Designing a minibinder against an Fe-S oxidoreductase

The site on this Fe-S oxidoreductase poses a problem of mixed chemistry. Its helices and loops set acidic and basic side chains beside polar and aromatic ones, and a binder has to pay for the water it displaces from each. Here an 85-residue minibinder meets the site mainly with two helices and the loop between them.

The target sequence is: MPPINFKKFKAEFEQKRQSYRSYITKLENNIPRGIDNITAETDKEVWKEIDCLSCANCCKKMTPTFTSQDIKRIASHLRVSPKAFKEKWLKQEKGETDWVNVSQPCQFLDLKTNMCTIYEVRPADCAGFPHLAKKKAVDYLHIHKQNIEYCPATLKFVELLKERVKV

The starting binder is: GRIDVSEEKTDNGTYILTLTLGGKEVVFEIDDEEIFKAAVRRARAYMRFTPDDELSEERLQERYEDLVKAIQRLLKRMKAEAENN

In silico complex, binder last:
């Protein structure tokens, strides 16, 4: 599968930004029956065309949440305690309970290879991103509206969804 | 400027979610704890992408308005679902 051309992606996003944002807003205002089945099928089609391993843009632009289960798994993989892992690699924003990356780009992204150095044990939030097939698709439309700027898979998803669901 | 998401529990046992940008503020008072938790989770997840300081003022304002509307829609939907119980 060919690598993602980010220059082409950015140009496509800029052309379609207003149209796709308007489309998603119309969906948010009037959710079609059966939307969850349609988004699940659309998700399957996206992954036939997009290879996220070639992308890494979410690793550059996003601060995923690390659950306690993620922290235990990753710390074990790195042969450190969960406490040491949190202290070195994560931060907790003021007034928040969530643990997130200490930096952007993600501290686990190898900039030379464009690959996650902990890919096999990466947080669930990264493994599931961009969350196109989630139950109750209505709960994710607002983040899809934002993610078309950063995620080629999300942009393709909205393109395909527009062909399948008219507003 | 920066979008802020704050949460508070009142003396009356209700919950306050506040969304701010500069001098603008939108306040949601929510009776149901599970609805409140869902709204807070949605707002904070929305804030985990491109940092606010990398956006133009126009795009930051747009993001704020998108977030406010998303929370309004979520609360309306969840309140309707709760009333059907």
């Amino acid at each position: 599968m060919p690598p993602i051309n980010f220059k082409k992606f950015k140009a496509e996003f800029e052309q379609k930004r207003q149209s796709y944002r308007s489309y998603i807003t119309k969906l948010e205002n009037n959710i079609p029956r059966g939307i969850d089945n349609i988004t699940a099928e659309t998700d399957k089609e996206v992954w036939k065309e997009i290879d996220c391993l070639s992308c890494a843009n979410c690793c550059k632009k996003m601060t995923p949440t690390f659950t306690s289960q993620d922290i235990k798994r990753i710390a074990s993989h790195l042969r450190v305690s969960p406490k040491a892992f949190k202290e070195k690699w994560l931060k907790q924003e003021k007034g928040e309970t969530d643990w997130v990356n200490v930096s952007q780009p993600c501290q686990f992204l190898d900039l030379k290879t464009n690959m996650c150095t902990i890919y096999e044990v990466r947080p669930a939030d990264c493994a599931g991103f961009p969350h196109l097939a989630k139950k109750k698709a209505v709960d994710y439309l607002h983040i899809h509206k934002q993610n078309i700027e950063y995620c080629p898979a999300t942009l393709k998803f909205v393109e395909l969804l527009k062909e399948r669901v008219k507003v | 400027g920066r979008i802020d998401v704050s949460e508070e529990k009142t003396d009356n046992g209700t919950y306050i979610l506040t969304l701010t940008l500069g001098g603008k503020e939108v306040v949601f008072e929510i009776d149901d704890e599970e609805i409140f938790k869902a709204a807070v989770r949605r707002a904070r997840a929305y804030m985990r992408f491109t940092p606010d300081d990398e956006l133009s003022e126009e795009r930051l304002q747009e993001r704020y308005e998108d977030l406010v509307k998303a929370i309004q829609r979520l609360l309306k939907r969840m309140k309707a679902e709760a009333e059907n119980n």

All structures and binding outcomes that follow are computed, and none has been measured. Each round changes the binder and compares the variant with the current lead, initially the starting design.

The Phe49His variant is predicted to bind about as well as the current lead. In the binder's first helix, Phe49 packs against target Met62, Phe129, Gln146 and Asn147. Histidine keeps Met62 and Gln146 and hydrogen-bonds to the latter, while binder Tyr46 and Arg63 lose their bonds to that glutamine. The smaller, polar ring seems an adequate substitute, but is not adopted.

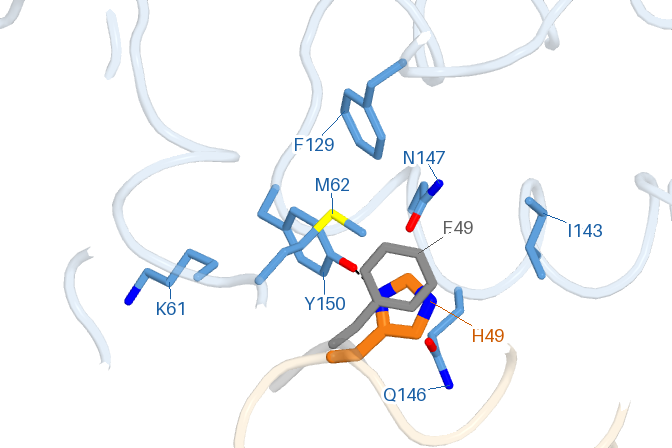
Phe49His near target Met62, Phe129 and Gln146, with the old side chain gray, the new one orange and target residues blue. Here and below, any dashes link polar atoms that lie close in one sampled model; the text counts only contacts that most of the models share.

Arg42Phe with Arg48Ser is likely a setback. In the first helix, Phe42 still packs on target His142 but cannot keep arginine's salt bridge to Asp139. Ser48 gives up hydrogen bonds to target Thr63 and Thr65 and salt bridges to Glu96 and Asp98. Either loss could be responsible.

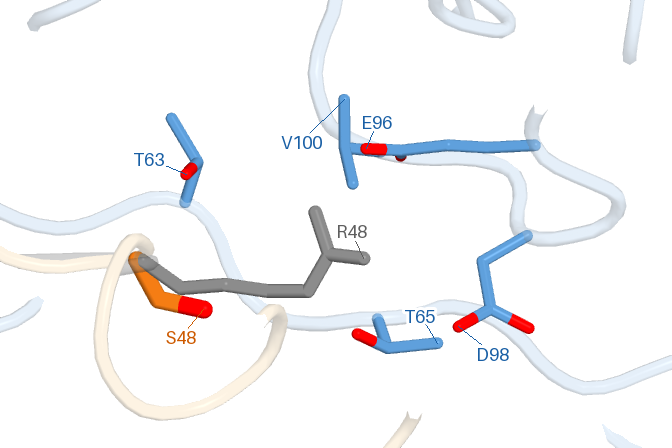
Arg48Ser near target Thr63, Thr65, Glu96 and Asp98.

Asp66Leu produces far looser predicted binding than the current lead. Asp66, in the second helix, forms a salt bridge with target Arg21. With leucine, the complex cannot be modelled reliably, so any explanation is tentative, but a hydrocarbon offers nothing to that positive charge.

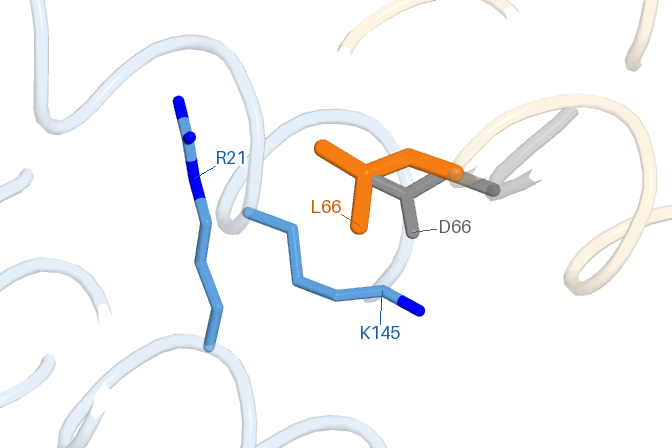
Asp66Leu near target Arg21 and Lys145.

With Arg44Ile and Arg73Glu, predicted binding suffers. Isoleucine in the first helix forfeits a salt bridge to target Glu96. In the second helix, Arg73 pairs with target Glu28 and hydrogen-bonds to Asn29, whereas glutamate hardly reaches either. New polar contacts from binder Asp66 and Lys69 apparently cannot make up for removing both arginines from their acidic partners.

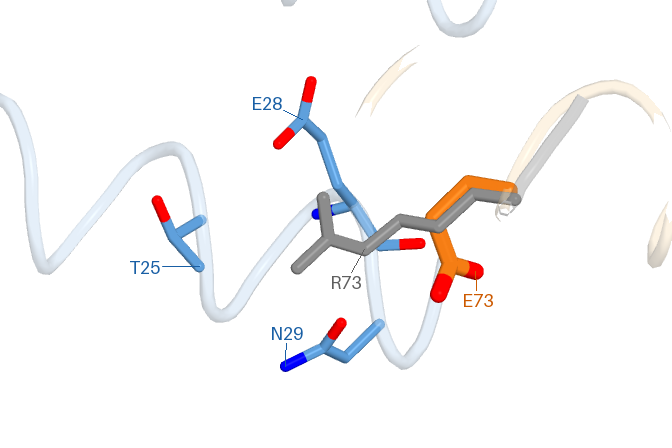
Arg73Glu near target Thr25, Glu28 and Asn29.

The Asp66Phe variant is predicted to have much lower affinity. Again the group that pairs with target Arg21 is gone, and no dependable arrangement emerges. An aromatic ring serves no better than leucine, suggesting that this position needs aspartate's charge, its small size, or both.

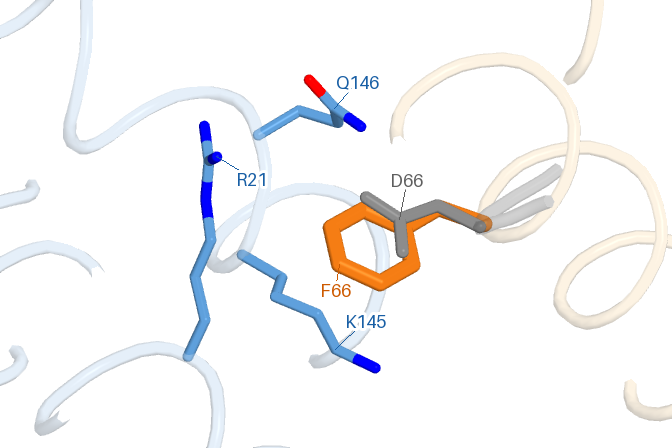
Asp66Phe near target Arg21, Lys145 and Gln146.

Under Arg44Lys and Glu62Asp, computed affinity goes down. Both preserve charge, yet Lys44 has no lasting contact where arginine paired with target Glu96. Asp62, in the second helix, retains glutamate's salt bridges to target Arg17 and Arg21. The contacts point toward position 44, although the pair does not isolate it.

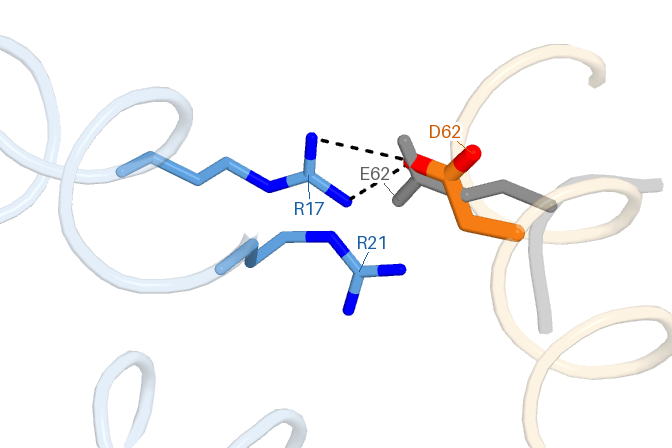
Glu62Asp near target Arg17 and Arg21.

The Arg77Lys variant should bind less tightly than the current lead. Lysine keeps this second-helix position's salt bridge to target Asp139 but loses its packing on Val138, and binder Arg42 lets go of Asp139. Arginine's longer reach and broad, flat tip probably supply something that charge alone does not.

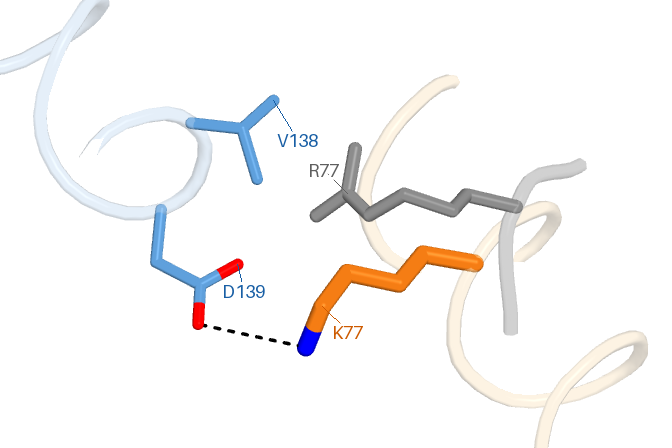
Arg77Lys near target Val138 and Asp139.

Ala70Lys is likely a major setback. Ala70, in the second helix, rests against target His142, and with lysine the binder cannot be placed with confidence. A plausible reading is that a long, charged side chain has no room where a methyl group fits.

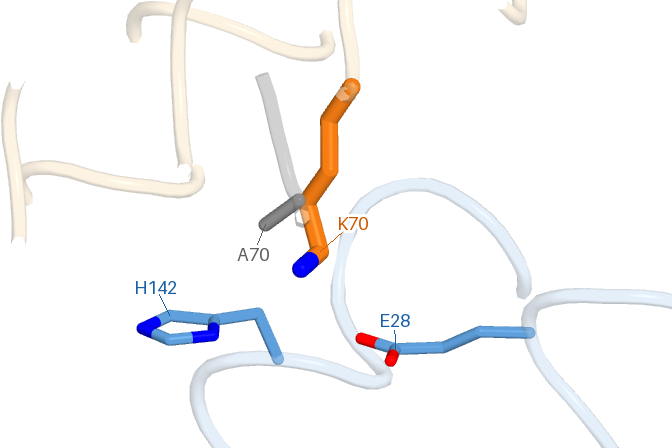
Ala70Lys near target Glu28 and His142.

Glu62Gly produces looser predicted binding. Glycine removes the salt bridges to target Arg17 and Arg21, the binder shifts, and its Thr50 loses a hydrogen bond to target Tyr150. The acid appears to hold the second helix in position, and glycine's flexibility may also weaken the helix itself.

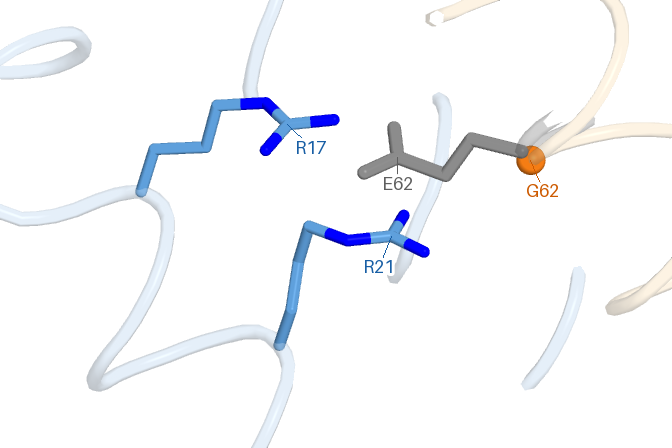
Glu62Gly near target Arg17 and Arg21.

With Arg42Asn and Tyr46Phe, predicted binding improves. Asn42 exchanges the salt bridge to target Asp139 for hydrogen bonds to that residue's backbone and to His142. One turn along the first helix, Phe46 keeps tyrosine's contacts with target His142 and Gln146 and adds packing on Ile143, which may suit a ring without a hydroxyl. Binder Asp66 also gains a salt bridge to target Lys145. Neither change can take sole credit, and both are carried forward as the current lead.

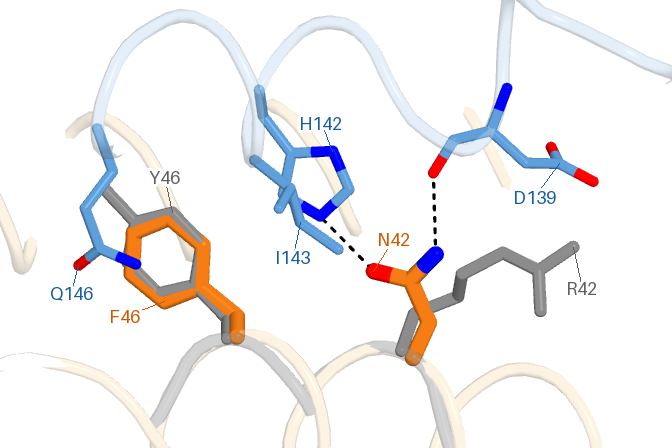
Tyr46Phe and Arg42Asn near target Asp139, His142, Ile143 and Gln146.

The variant carrying Arg48Gly and Arg73His is predicted to have much lower affinity. Glycine loses arginine's hydrogen bonds to target Thr63 and Thr65 and its salt bridge to Asp98. His73, shorter and mostly uncharged, only grazes target Glu28 and no longer bonds to Asn29. Both helices lose polar anchors, so the cost cannot be assigned to one.

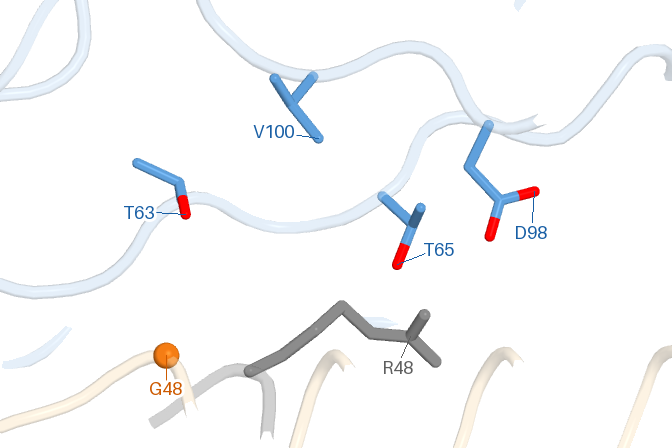
Arg48Gly near target Thr63, Thr65 and Asp98.

Under Glu7Pro and Arg63Ala, computed affinity holds steady. Position 7, in the binder's first strand, has almost no target contact with either residue. Ala63, in the second helix, drops a hydrogen bond to target Gln146, but binder Asp66 picks one up, perhaps compensating. The current lead is kept.

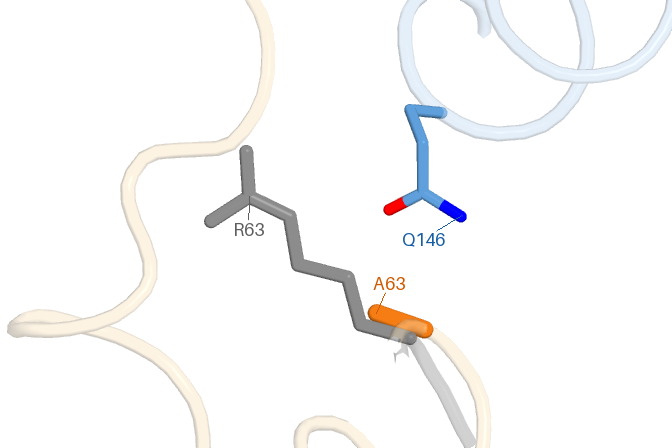
Arg63Ala near target Gln146.

The Arg59Glu variant should bind less tightly than the current lead. In the second helix, Arg59 lies against target Arg17, a like charge, but also forms a salt bridge with Glu149. Glutamate turns that attraction into repulsion, the binder moves, and its Arg44 parts from target Glu96. The pairing with Glu149 seems to matter more than the nearby positive charge.

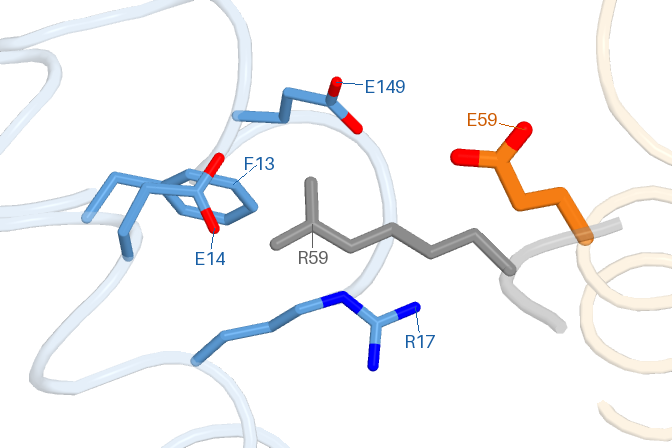
Arg59Glu near target Arg17 and Glu149.

Thr50Phe is likely an improvement. In the current lead, Thr50 sits in the loop after the first helix and only brushes target Lys61 and Tyr150. Phenylalanine packs against target Gln146, Glu149 and Tyr150. Beside it, binder Phe49 gains contact with target His131 and trades packing on Tyr150 for a backbone hydrogen bond, while binder Pro51 reaches target Lys61. The ring probably covers surface that threonine left unused, and this variant becomes the current lead.

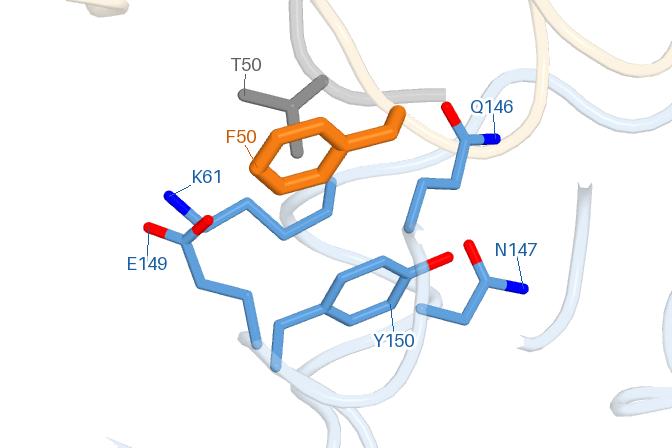
Thr50Phe near target Gln146, Glu149 and Tyr150.

Glu62Arg with Arg77Glu produces far looser predicted binding. The binder's net charge is unchanged, but Arg62 now faces target Arg17 and Arg21, and Glu77 faces target Asp139. Salt bridges give way to repulsion at both positions, which plausibly explains the large drop without showing which reversal costs more.

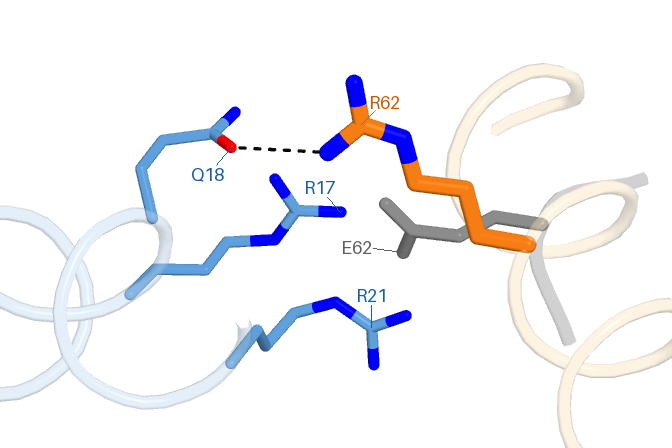
Glu62Arg near target Arg17 and Arg21.

With Arg48Tyr, predicted binding suffers badly. In the current lead, Arg48 packs on target Thr63 and Thr65 and joins Thr63 through a backbone-to-backbone hydrogen bond. Tyrosine scarcely meets Thr63, and binder Phe50 slips off target Gln146 and Glu149. This single change suggests that arginine's long, flexible side chain helps seat the end of the first helix.

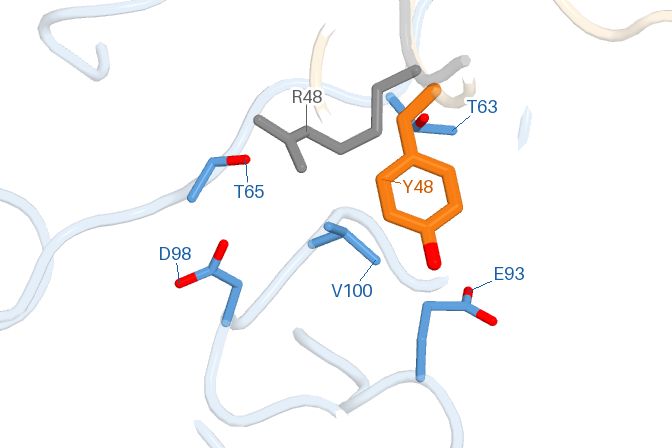
Arg48Tyr near target Thr63 and Thr65.

The Phe49Gln variant is predicted to have much lower affinity. Phe49 now packs among target Met62, Asp125, Phe129, His131 and Ile143. Glutamine retains the packing on Met62 and Phe129 alone, and the backbone hydrogen bond moves from target Tyr150 to Thr63. Since histidine was tolerated, a flat ring may matter more than hydrophobicity alone, though that comparison involved an earlier lead.

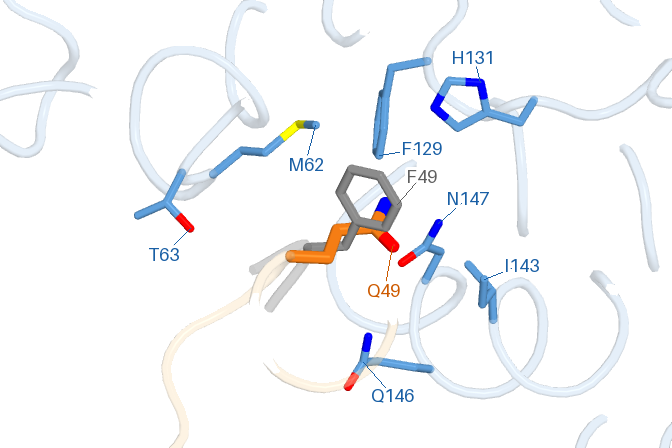
Phe49Gln near target Met62, Phe129, His131 and Ile143.

Under Pro51Asp, computed affinity goes down. The loop proline packs on target Lys61 and Gln104, whereas aspartate makes no persistent contact. Binder Phe49 and Phe50 also lose contacts, despite new ones from binder Arg63. Proline's rigid ring may help hold its aromatic neighbors in place.

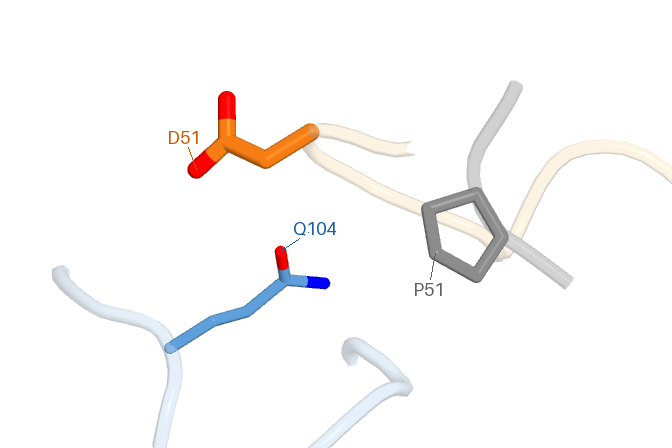
Pro51Asp near target Gln104, with the old binder superimposed on the new pose.

The best design overall carries Arg42Asn, Tyr46Phe and Thr50Phe. It has a confidently modelled interface and is predicted to bind far better than the starting design.

Its sequence is: GRIDVSEEKTDNGTYILTLTLGGKEVVFEIDDEEIFKAAVRNARAFMRFFPDDELSEERLQERYEDLVKAIQRLLKRMKAEAENN

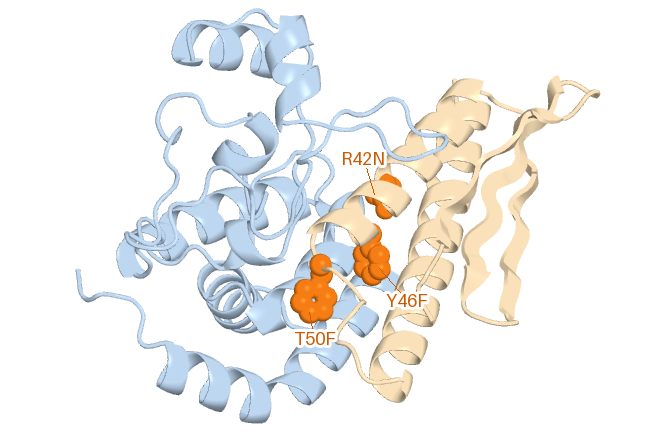
The final complex, with the target pale blue, the binder pale orange and side chains that differ from the start shown as orange spheres.

For this target, the predictions favor an aromatic cluster supported by matched charges. The cluster is binder Phe46 against target His142, Ile143 and Gln146, a ring at position 49 against Met62 and Phe129, and Phe50 against Gln146, Glu149 and Tyr150. Binder Arg48 and Pro51 flank the last two rings. Hydrogen-bonding Asn42 is favored in combination with Phe46.

Along the second helix, the predictions favor acids at binder positions 62 and 66, facing target Arg17, Arg21 and Lys145, and a small residue at 70 against His142. They favor arginine at 59 for target Glu149 and at 77 for Val138 and Asp139. Arginines at 44 and 73, facing target Glu96 and Glu28, also look worth keeping, though each was changed only alongside another residue. Binder positions 7 and 63 appear more forgiving. The changes to avoid are reversing paired charges, putting hydrophobic side chains at 66 or a long one at 70, replacing Arg48, removing the rings at 49 or 51, and assuming that lysine can stand in for arginine.